# A nanobody against a GST N-terminal domain-containing protein

The target was a GST N-terminal domain-containing protein from Gammaproteobacteria.

Target sequence: MSAKNLNDVQLYYFNTCPYCIKVLLSIKMMGLEFEHKNIHSSEIYKDELIEGGGKKQVPCLRIEENDSVRWLYESSDIIDYLQQRKG

Starting nanobody, numbered sequentially along its chain: QVQLQESGGGLVQPGGSLRLSCAASGFTSGDYVDNWVRQAPGEGREWVSSIDSDGGRTYYADSVKGRFTIARDNVKNTLYLLMDSLKSDDTAVYYCARLTDDYDTTPKVSVSWGQGTQVTVSS

Co-folded model of the target and the binder:
Amino acid sequence: MSAKNLNDVQLYYFNTCPYCIKVLLSIKMMGLEFEHKNIHSSEIYKDELIEGGGKKQVPCLRIEENDSVRWLYESSDIIDYLQQRKG
Amino acid sequence: QVQLQESGGGLVQPGGSLRLSCAASGFTSGDYVDNWVRQAPGEGREWVSSIDSDGGRTYYADSVKGRFTIARDNVKNTLYLLMDSLKSDDTAVYYCARLTDDYDTTPKVSVSWGQGTQVTVSS
């Protein structure tokens, strides 16, 4: 089954965060592909999350919209959003 | 490329116990977390438990905490799920899954799934 690539979203996460694991597994089961940014592997990703989203909390989905950026923090909301993007 | 094979499922009465095994073969590069995920009939997949690659940290869904224990034996390259005090709503196909974060490839995060083993809890 070929994956659906998204260019306008990025997930901020780290490997052993339980809510992040739930989101990552859901993404793979939905057949979606997009950039994932591990905040433990890069201070740049951690700084992006703090500066853009306002808090160091994961999982968080960064969503590019027309002329703005939306930062979505709740794992259930992230899954619901991605389910809608799956089509 | 890692391959995962579950075993140990079966039919058990409420209150009973089972031990599931997941034999891993092949190679995994990068950091990984091993997981148990279950799927009840007509439901989506539900995360059950996770363990990091060195066995130091374990995590459980609230629905199984205190009843299930995840473990790994790195000599045998085998992941376990010890299930005690089983209830009818634990009936599901149980999958092991390795979630890998490989910084050298795209996509960086990937999942390897086992084939699943059926657990049925009924009187």
């Amino acid at each position: 089954m070929s994956a659906k690539n998204l260019n306008d979203v990025q997930l901020y996460y780290f490997n052993t965060c339980p809510y992040c694991i739930k989101v990552l597994l859901s993404i793979k089961m939905m057949g979606l592909e997009f950039e994932h940014k591990n905040i433990h592997s890069s201070e740049i990703y951690k700084d992006e999350l703090i500066e853009g989203g306002g808090k160091k909390q994961v999982p968080c989905l960064r969503i590019e919209e027309n002329d703005s950026v939306r930062w979505l923090y709740e794992s259930s909301d992230i899954i619901d959003y991605l389910q809608q993007r799956k089509g | 490329q890692v391959q995962l094979q579950e075993s140990g499922g079966g039919l058990v009465q409420p209150g009973g116990s089972l031990r599931l095994s997941c034999a891993a073969s092949g190679f995994t590069s990068g950091d990984y977390v091993d997981n148990w995920v279950r799927q009840a009939p007509g439901e989506g997949r539900e995360w059950v438990s996770s363990i990091d690659s060195d066995g130091g940290r374990t995590y459980y869904a609230d629905s199984v905490k205190g009843r299930f224990t995840i473990a790994r034996d790195n000599v045998k390259n085998t992941l376990y799920l010890l299930m005690d005090s089983l209830k009818s709503d634990d009936t599901a196909v149980y999958y092991c899954a390795r979630l890998t974060d490989d910084y050298d490839t795209t996509p960086k995060v990937s999942v390897s799934w086992g084939q699943g083993t059926q657990v049925t809890v009924s009187s």

All structures here were computed, and every effect on binding is a prediction rather than a measurement.

## Trial 1: D52M/D101N/Y103Q

In the binder's CDR3, D101 hydrogen-bonded to target Y13 and N38, and Y103 to target N38. D52, in CDR2, grazed target T16. Swapping all three reduced predicted binding, and the starting design remained the baseline. The variant could not be placed reliably, so disruption of those hydrogen bonds was only a possible cause.

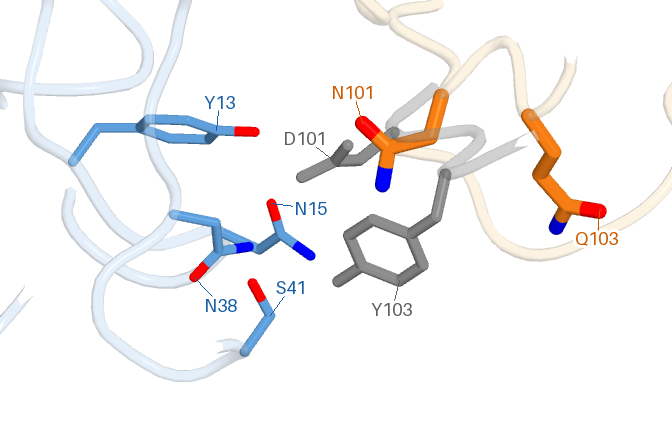
D101N/Y103Q near target Y13, N15, N38 and S41, with old side chains gray, new ones orange and target residues blue. Each close-up shows one of several predicted models, with close polar atoms joined by dashes; the text follows the consensus of the predictions, so the two can differ.

## Trial 2: L99Q/D101Q/V109Q

Glutamine replaced three CDR3 residues: the hydrogen-bonding D101; L99, which lay against target I21 and L24; and V109, which touched target Y13, L24, K28 and H36. The variant ranked far lower, with no dependable binding geometry. Burying an amide without hydrogen-bond partners is costly, which may have made glutamine a poor substitute for the aliphatic side chains.

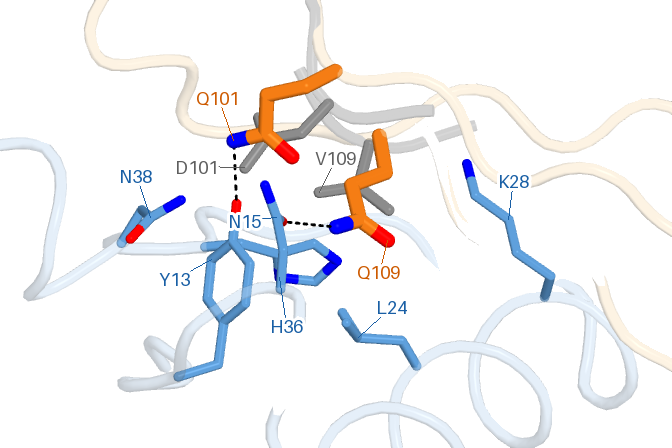
V109Q/D101Q with target Y13, N15, L24, K28, H36 and N38.

## Trial 3: D101F

This swap put a phenyl ring in place of the carboxylate that bonded to target Y13 and N38. Predicted binding was improved, and the variant became the baseline. F101 rested against target Y13, N15 and L24. Y103 gained a hydrogen bond to target N15, while V109 lost contact with target Y13. Covering this partly nonpolar patch was apparently worth more than the bonds of aspartate, which is expensive to strip of water.

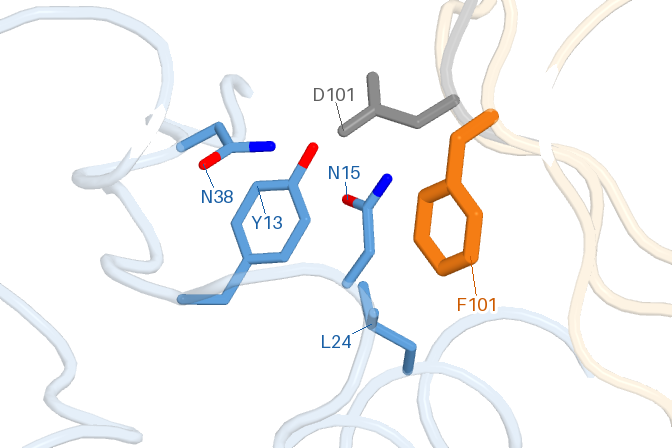
D101F with target Y13, N15, L24 and N38.

## Trial 4: P107H/K108R/V111A

Further along CDR3, P107 brushed target K28 and E33, K108 had no lasting partner, and V111 leaned on target K28. Predicted binding was essentially unchanged, and the swaps were not kept. Neither H107 nor R108 engaged the target steadily, and A111 still reached target K28. Elsewhere, V109 regained target Y13, perhaps offsetting the loss of L99's contact with target L24 and Y103's bond to target N38.

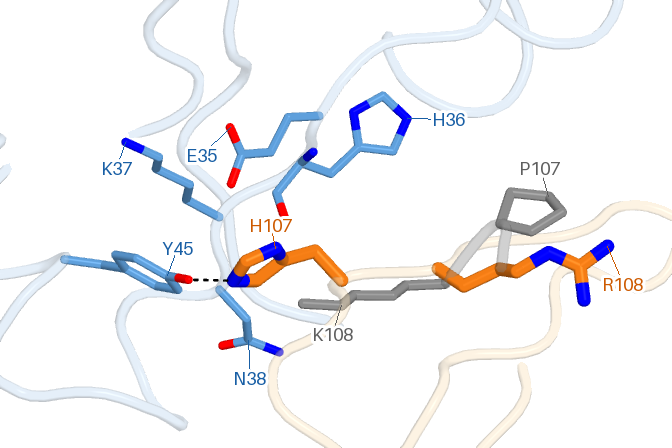
P107H/K108R with target E35, H36, K37, N38 and Y45, the old binder overlaid on the new pose.

## Trial 5: N35F/Y103T/V109N

N35, in CDR1, touched target L25, Y103 bonded to target N15 and N38, and V109 sat against target K28 and H36. The variant was a much poorer predicted binder and had no reliable placement. Crowding at 35, lost reach at 103 or added polarity at 109 could each have contributed.

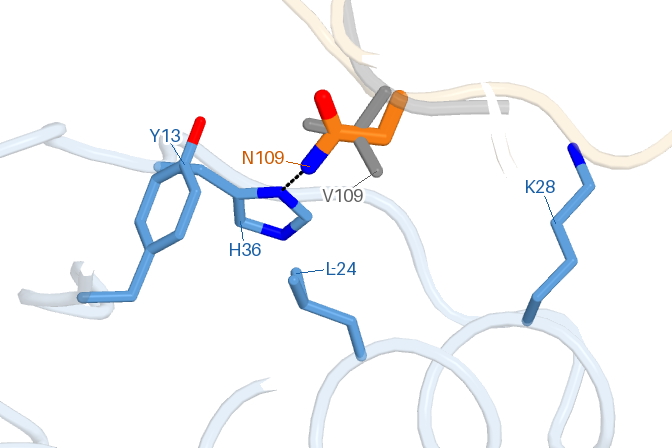
V109N with target Y13, L24, K28 and H36.

## Trial 6: Y59M/P107H/K108R

Y59, in CDR2, covered target P18 and hydrogen-bonded to the backbone of target T16, whereas P107 and K108 made little or no contact. The combination was predicted to be neutral, and the baseline stood. M59 spread across target T16, P18 and I21, H107 met target E35, and R108 stayed free. Broader packing may have compensated for the missing hydrogen bond.

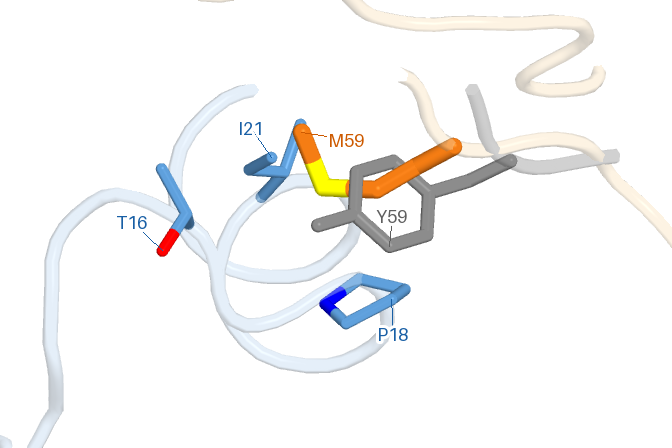
Y59M with target T16, P18 and I21.

## Trial 7: D52N/F101H/V111Q

D52 skimmed target T16, F101 covered target Y13, N15 and L24, and V111 touched target K28. The variant came out far behind in the prediction, and its contacts could not be assigned with confidence. Making two nonpolar contact residues more polar was a plausible cause, although no swap was isolated.

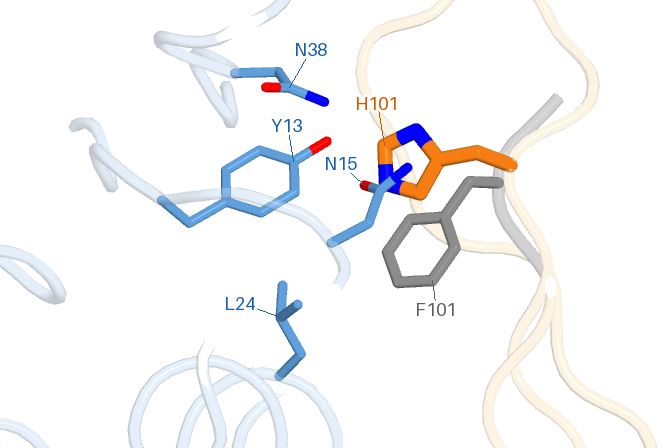
F101H with target Y13, N15, L24 and N38.

## Trial 8: P107H

P107, in glancing contact with target K28 and E33, was swapped alone. The variant ranked level with the baseline and was not kept. H107 only grazed target H36, and Y103 lost its bonds to target N15 and N38, suggesting that those bonds were not decisive.

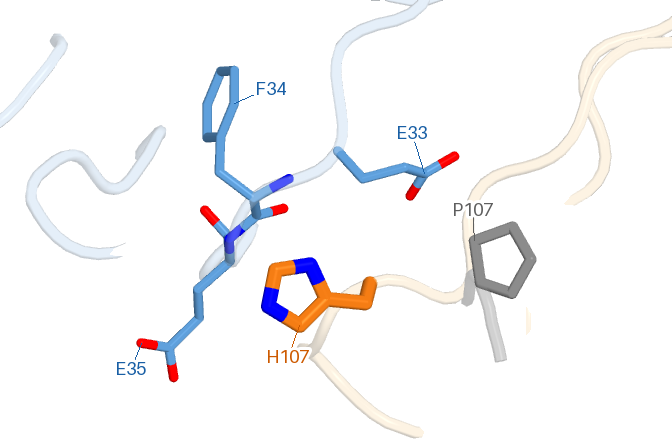
P107H with target E33, F34 and E35, the old binder overlaid on the new pose.

## Trial 9: F101S/Y103N/P107K

Small polar residues replaced the two CDR3 aromatics that together engaged target Y13, N15, L24 and N38, and lysine replaced the peripheral P107. Predicted binding was reduced. S101 hydrogen-bonded to target N15, but N103 scarcely reached target N38, and K107 only brushed target H36. The new bond probably could not repay the lost aromatic contacts.

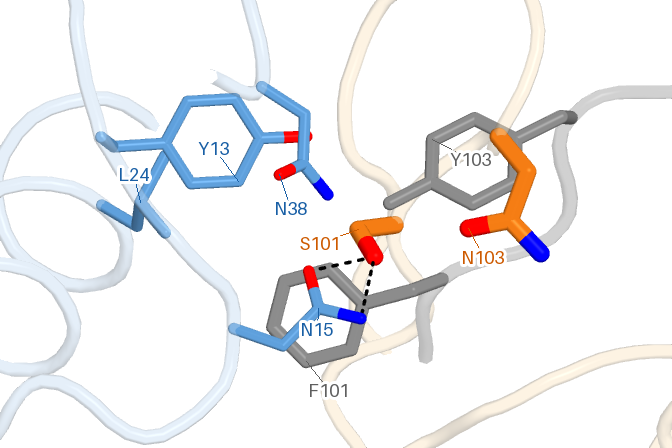
F101S/Y103N with target Y13, N15, L24 and N38.

## Trial 10: R57K/Y59M/K108R

Neither R57 in CDR2 nor K108 in CDR3 had a steady partner, while Y59 engaged target T16 and P18. The variant was a better predicted binder, and all three swaps entered the baseline. K57 lay against target T16, M59 spanned target T16, P18 and I21, and R108 remained unengaged. The two flexible CDR2 side chains may have moulded to this patch together, since Y59M/K108R had brought no gain in trial 6, where P107H accompanied them instead.

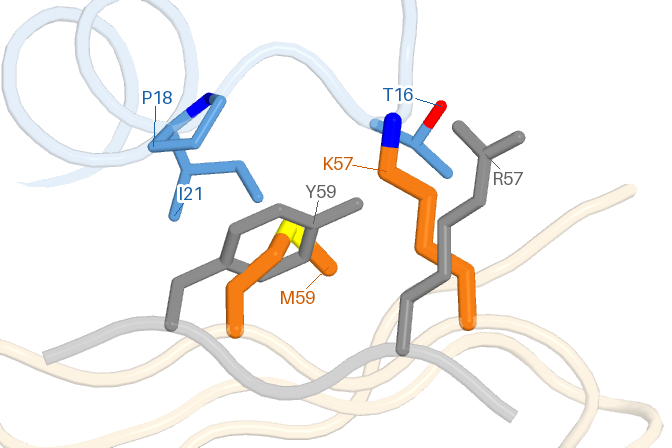
Y59M/R57K with target T16, P18 and I21.

## Trial 11: L99W

L99 nestled against I21, L24 and L25, a nonpolar helical surface of the target. Tryptophan here was predicted to be strongly deleterious, and no convincing complex emerged. Because this lone swap preserved hydrophobicity, the likely problem was shape: a rigid indole needs much more room than leucine.

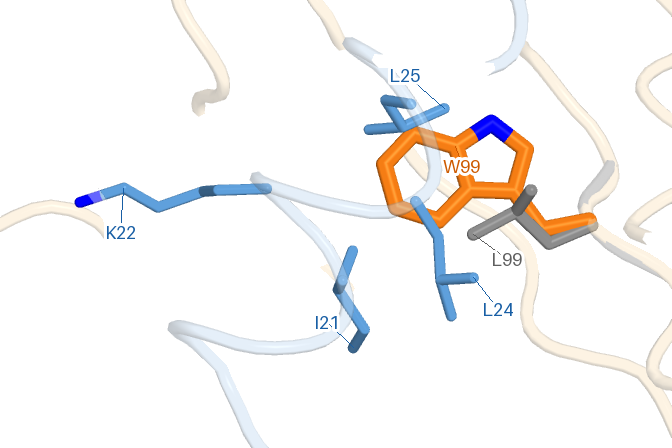
L99W with target I21, K22, L24 and L25, the variant overlaid on the earlier design's pose.

## Trial 12: D52Y/F101Y/P107E

D52 and P107 made marginal contact with target T16 and E33, respectively, and F101 covered target Y13, N15 and L24. The variant ranked lower. Y52 gained packing against target N15 and T16, and E107 made only light contacts. Y101 bonded to the backbone of target N15 but left target L24, while V109 lost its packing against target K28. The added hydroxyl may have drawn the ring at 101 away from a useful nonpolar contact.

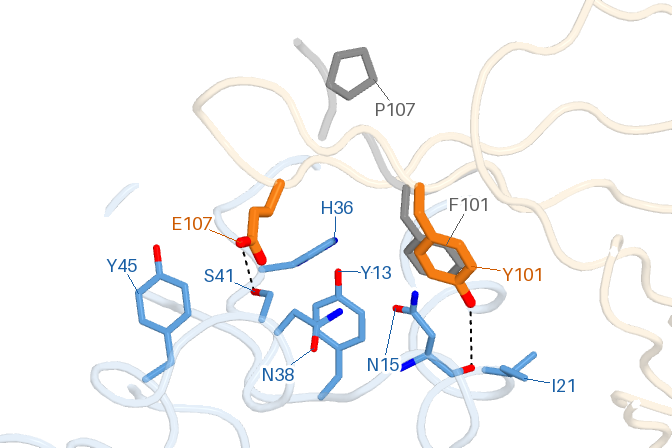
F101Y/P107E with target Y13, N15, I21, H36, N38, S41 and Y45.

## Trial 13: K57R/M59Y/F101E

K57 and M59, which together covered target T16, P18 and I21, reverted to their starting identities, and glutamate replaced F101 beside target Y13, N15 and L24. Predicted binding was greatly reduced. E101 bonded to target Y13 and N38, as aspartate had, but R57 disengaged and Y59 touched only target T16. L99 and V109 also lost some packing. Polar bonds again seemed a poor exchange for nonpolar coverage.

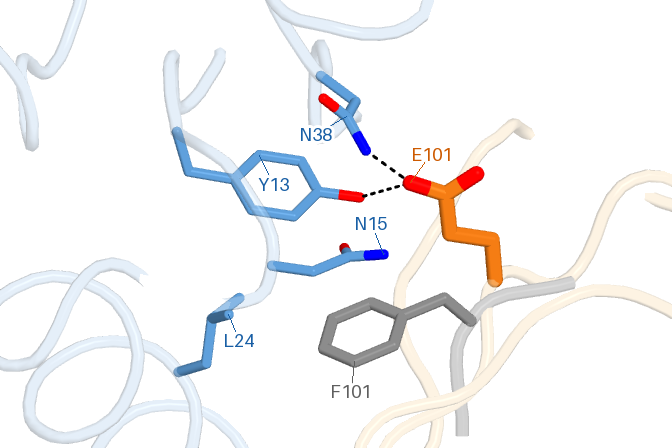
F101E with target Y13, N15, L24 and N38.

## Trial 14: N35M/S50L/P107H

One lightly engaged residue changed in each CDR: N35 near target I21 and L25, S50 near target I21, and P107 near target E33. The variant ranked far lower. Yet M35 packed against target L25 and L50 against target P18 and I21, and further contacts appeared elsewhere. H107 grazed target H36, which V109 no longer touched. These changes, mostly gains, did not explain the result.

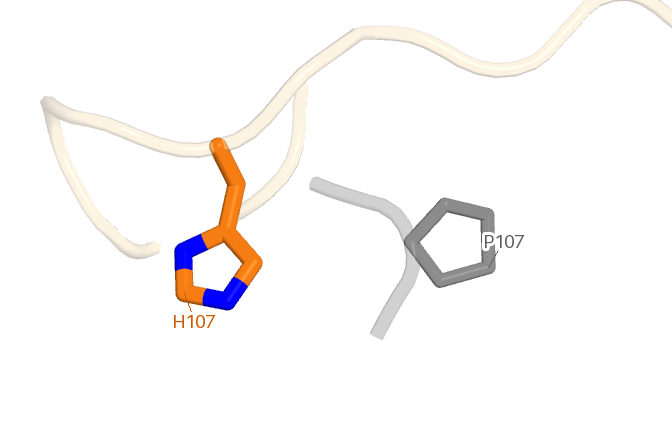
P107H, the old binder overlaid on the new pose, with no target residue near enough to draw.

## Trial 15: P107H

P107, which now only skimmed target E33, was again swapped alone. Predicted binding was about the same, and proline stayed. H107 rested on target E35, apparently to little effect. This variant differed from that of trial 6 only by R57K but matched a better baseline, which pointed to K57 as a contributor in trial 10.

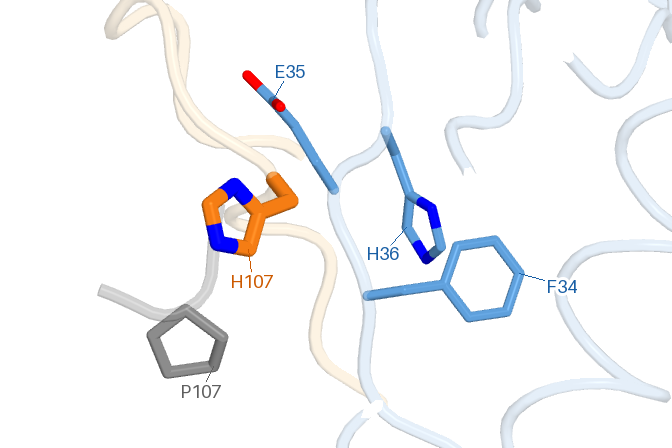
P107H with target F34, E35 and H36, the old binder overlaid on the new pose.

## Trial 16: M59I/L99I/V111I

Isoleucine replaced M59 on target T16, P18 and I21, L99 on target I21, L24 and L25, and V111 on target K28. The variant came out far behind in the prediction. I111 retained its partner, but I59 kept only target P18 and I99 only target L25. Isoleucine branches next to the backbone, so it probably could not reproduce the reach of methionine or the shape of leucine.

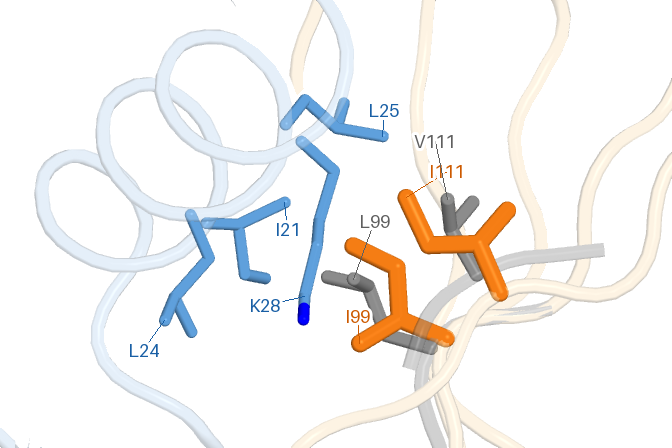
L99I/V111I with target I21, L24, L25 and K28.

## Trial 17: K57Y/F101S/Y103W

K57 touched target T16, F101 covered target Y13, N15 and L24, and Y103 bonded to target N38. The swaps were predicted to be highly deleterious. Y57 preserved the contact with target T16, but S101 offered only a bond to target N15, and W103 found no stable partner. As in trial 9, losing both aromatic contacts in CDR3 was the likely cause.

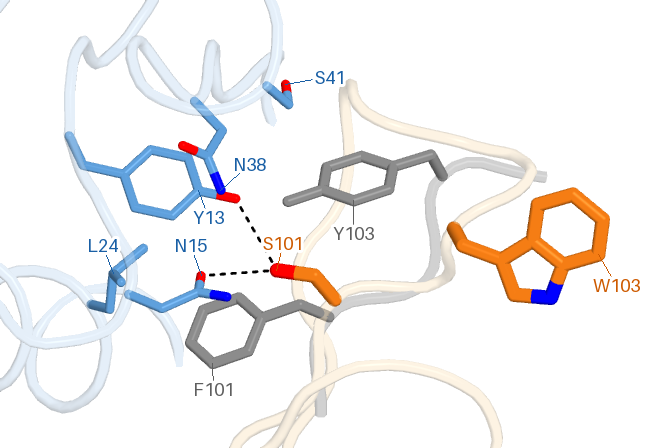
F101S/Y103W with target Y13, N15, L24, N38 and S41.

## Trial 18: M59Y/F101E/V111L

M59 spanned target T16, P18 and I21, F101 lay on target Y13, N15 and L24, and V111 met target K28. The variant was a far poorer predicted binder. Y59 bonded to the backbone of target T16, E101 bonded to target Y13 and N38, and L111 added target L25. However, positions 59 and 101 lost target I21 and L24, respectively. Those losses, with the cost of desolvating a carboxylate, probably outweighed the gains.

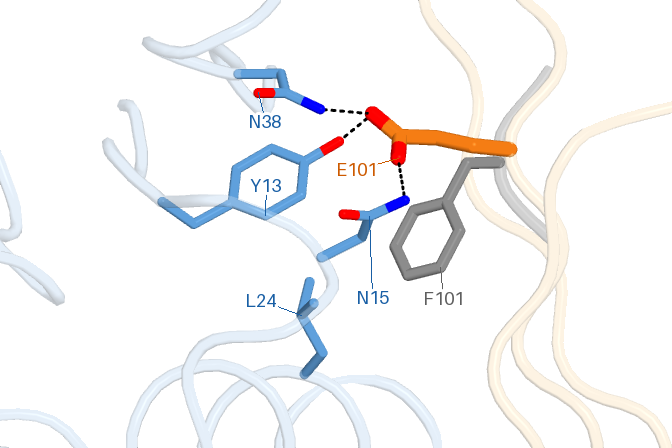
F101E with target Y13, N15, L24 and N38.

## Trial 19: T106P/P107H/V111A

In CDR3, T106 had no steady partner, P107 grazed target E33, and V111 leaned on target K28. Predicted binding was improved, and all three swaps were kept. P106 lay against target E35, and A111 retained target K28. H107 now packed against target Y13, H36 and N38 and hydrogen-bonded to target Y13 and the backbone of target H36, partly through its own backbone. Histidine had never engaged so fully before, so proline at 106 may have shaped the loop to present it, although T106P was not tested alone.

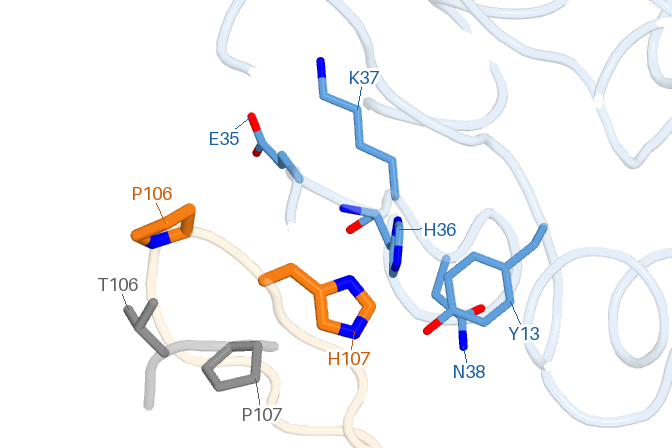
P107H/T106P with target Y13, E35, H36, K37 and N38, the old binder overlaid on the new pose.

## The final design and what the predictions favored

The trial 19 variant was the best overall, ranking far higher than the start, with a confidently modelled interface. It carried R57K/Y59M/D101F/T106P/P107H/K108R/V111A.

Final sequence: QVQLQESGGGLVQPGGSLRLSCAASGFTSGDYVDNWVRQAPGEGREWVSSIDSDGGKTMYADSVKGRFTIARDNVKNTLYLLMDSLKSDDTAVYYCARLTFDYDTPHRVSASWGQGTQVTVSS

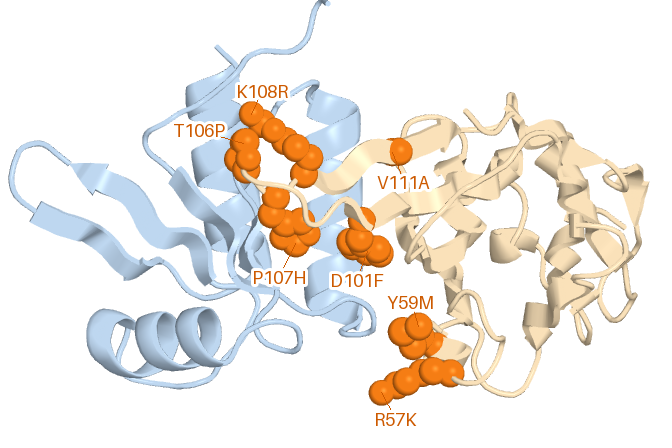
The final complex, with the target pale blue, the binder pale orange and side chains that differ from the start as orange spheres.

The predictions favored a closely fitted nonpolar core in CDR3: leucine at 99 against target L24 and L25, phenylalanine at 101 across target Y13, N15 and L24, and valine at 109 against target L24 and H36. Framework residues, never varied, extended the interface, with W47 on target P18 and K22, W113 on target L25 and M29, and R45 on target M29.

Around that core, they favored flexible K57 and M59 over target T16, P18 and I21, tyrosine at 103 beside target N15 and N38, and P106 with H107 along target E35 to N38, where the strand offered backbone hydrogen bonds. Alanine sufficed at 111, and position 108 made no steady contact.

The clearest thing to avoid was tryptophan at 99. Designs also ranked lower with polar replacements for F101 or V109, isoleucine at 59 and 99, or larger residues at 35 and 50, though always among other swaps. Extra hydrogen bonds or contacts were no guarantee of better predicted binding, and the designs that came out ahead kept the nonpolar core in place.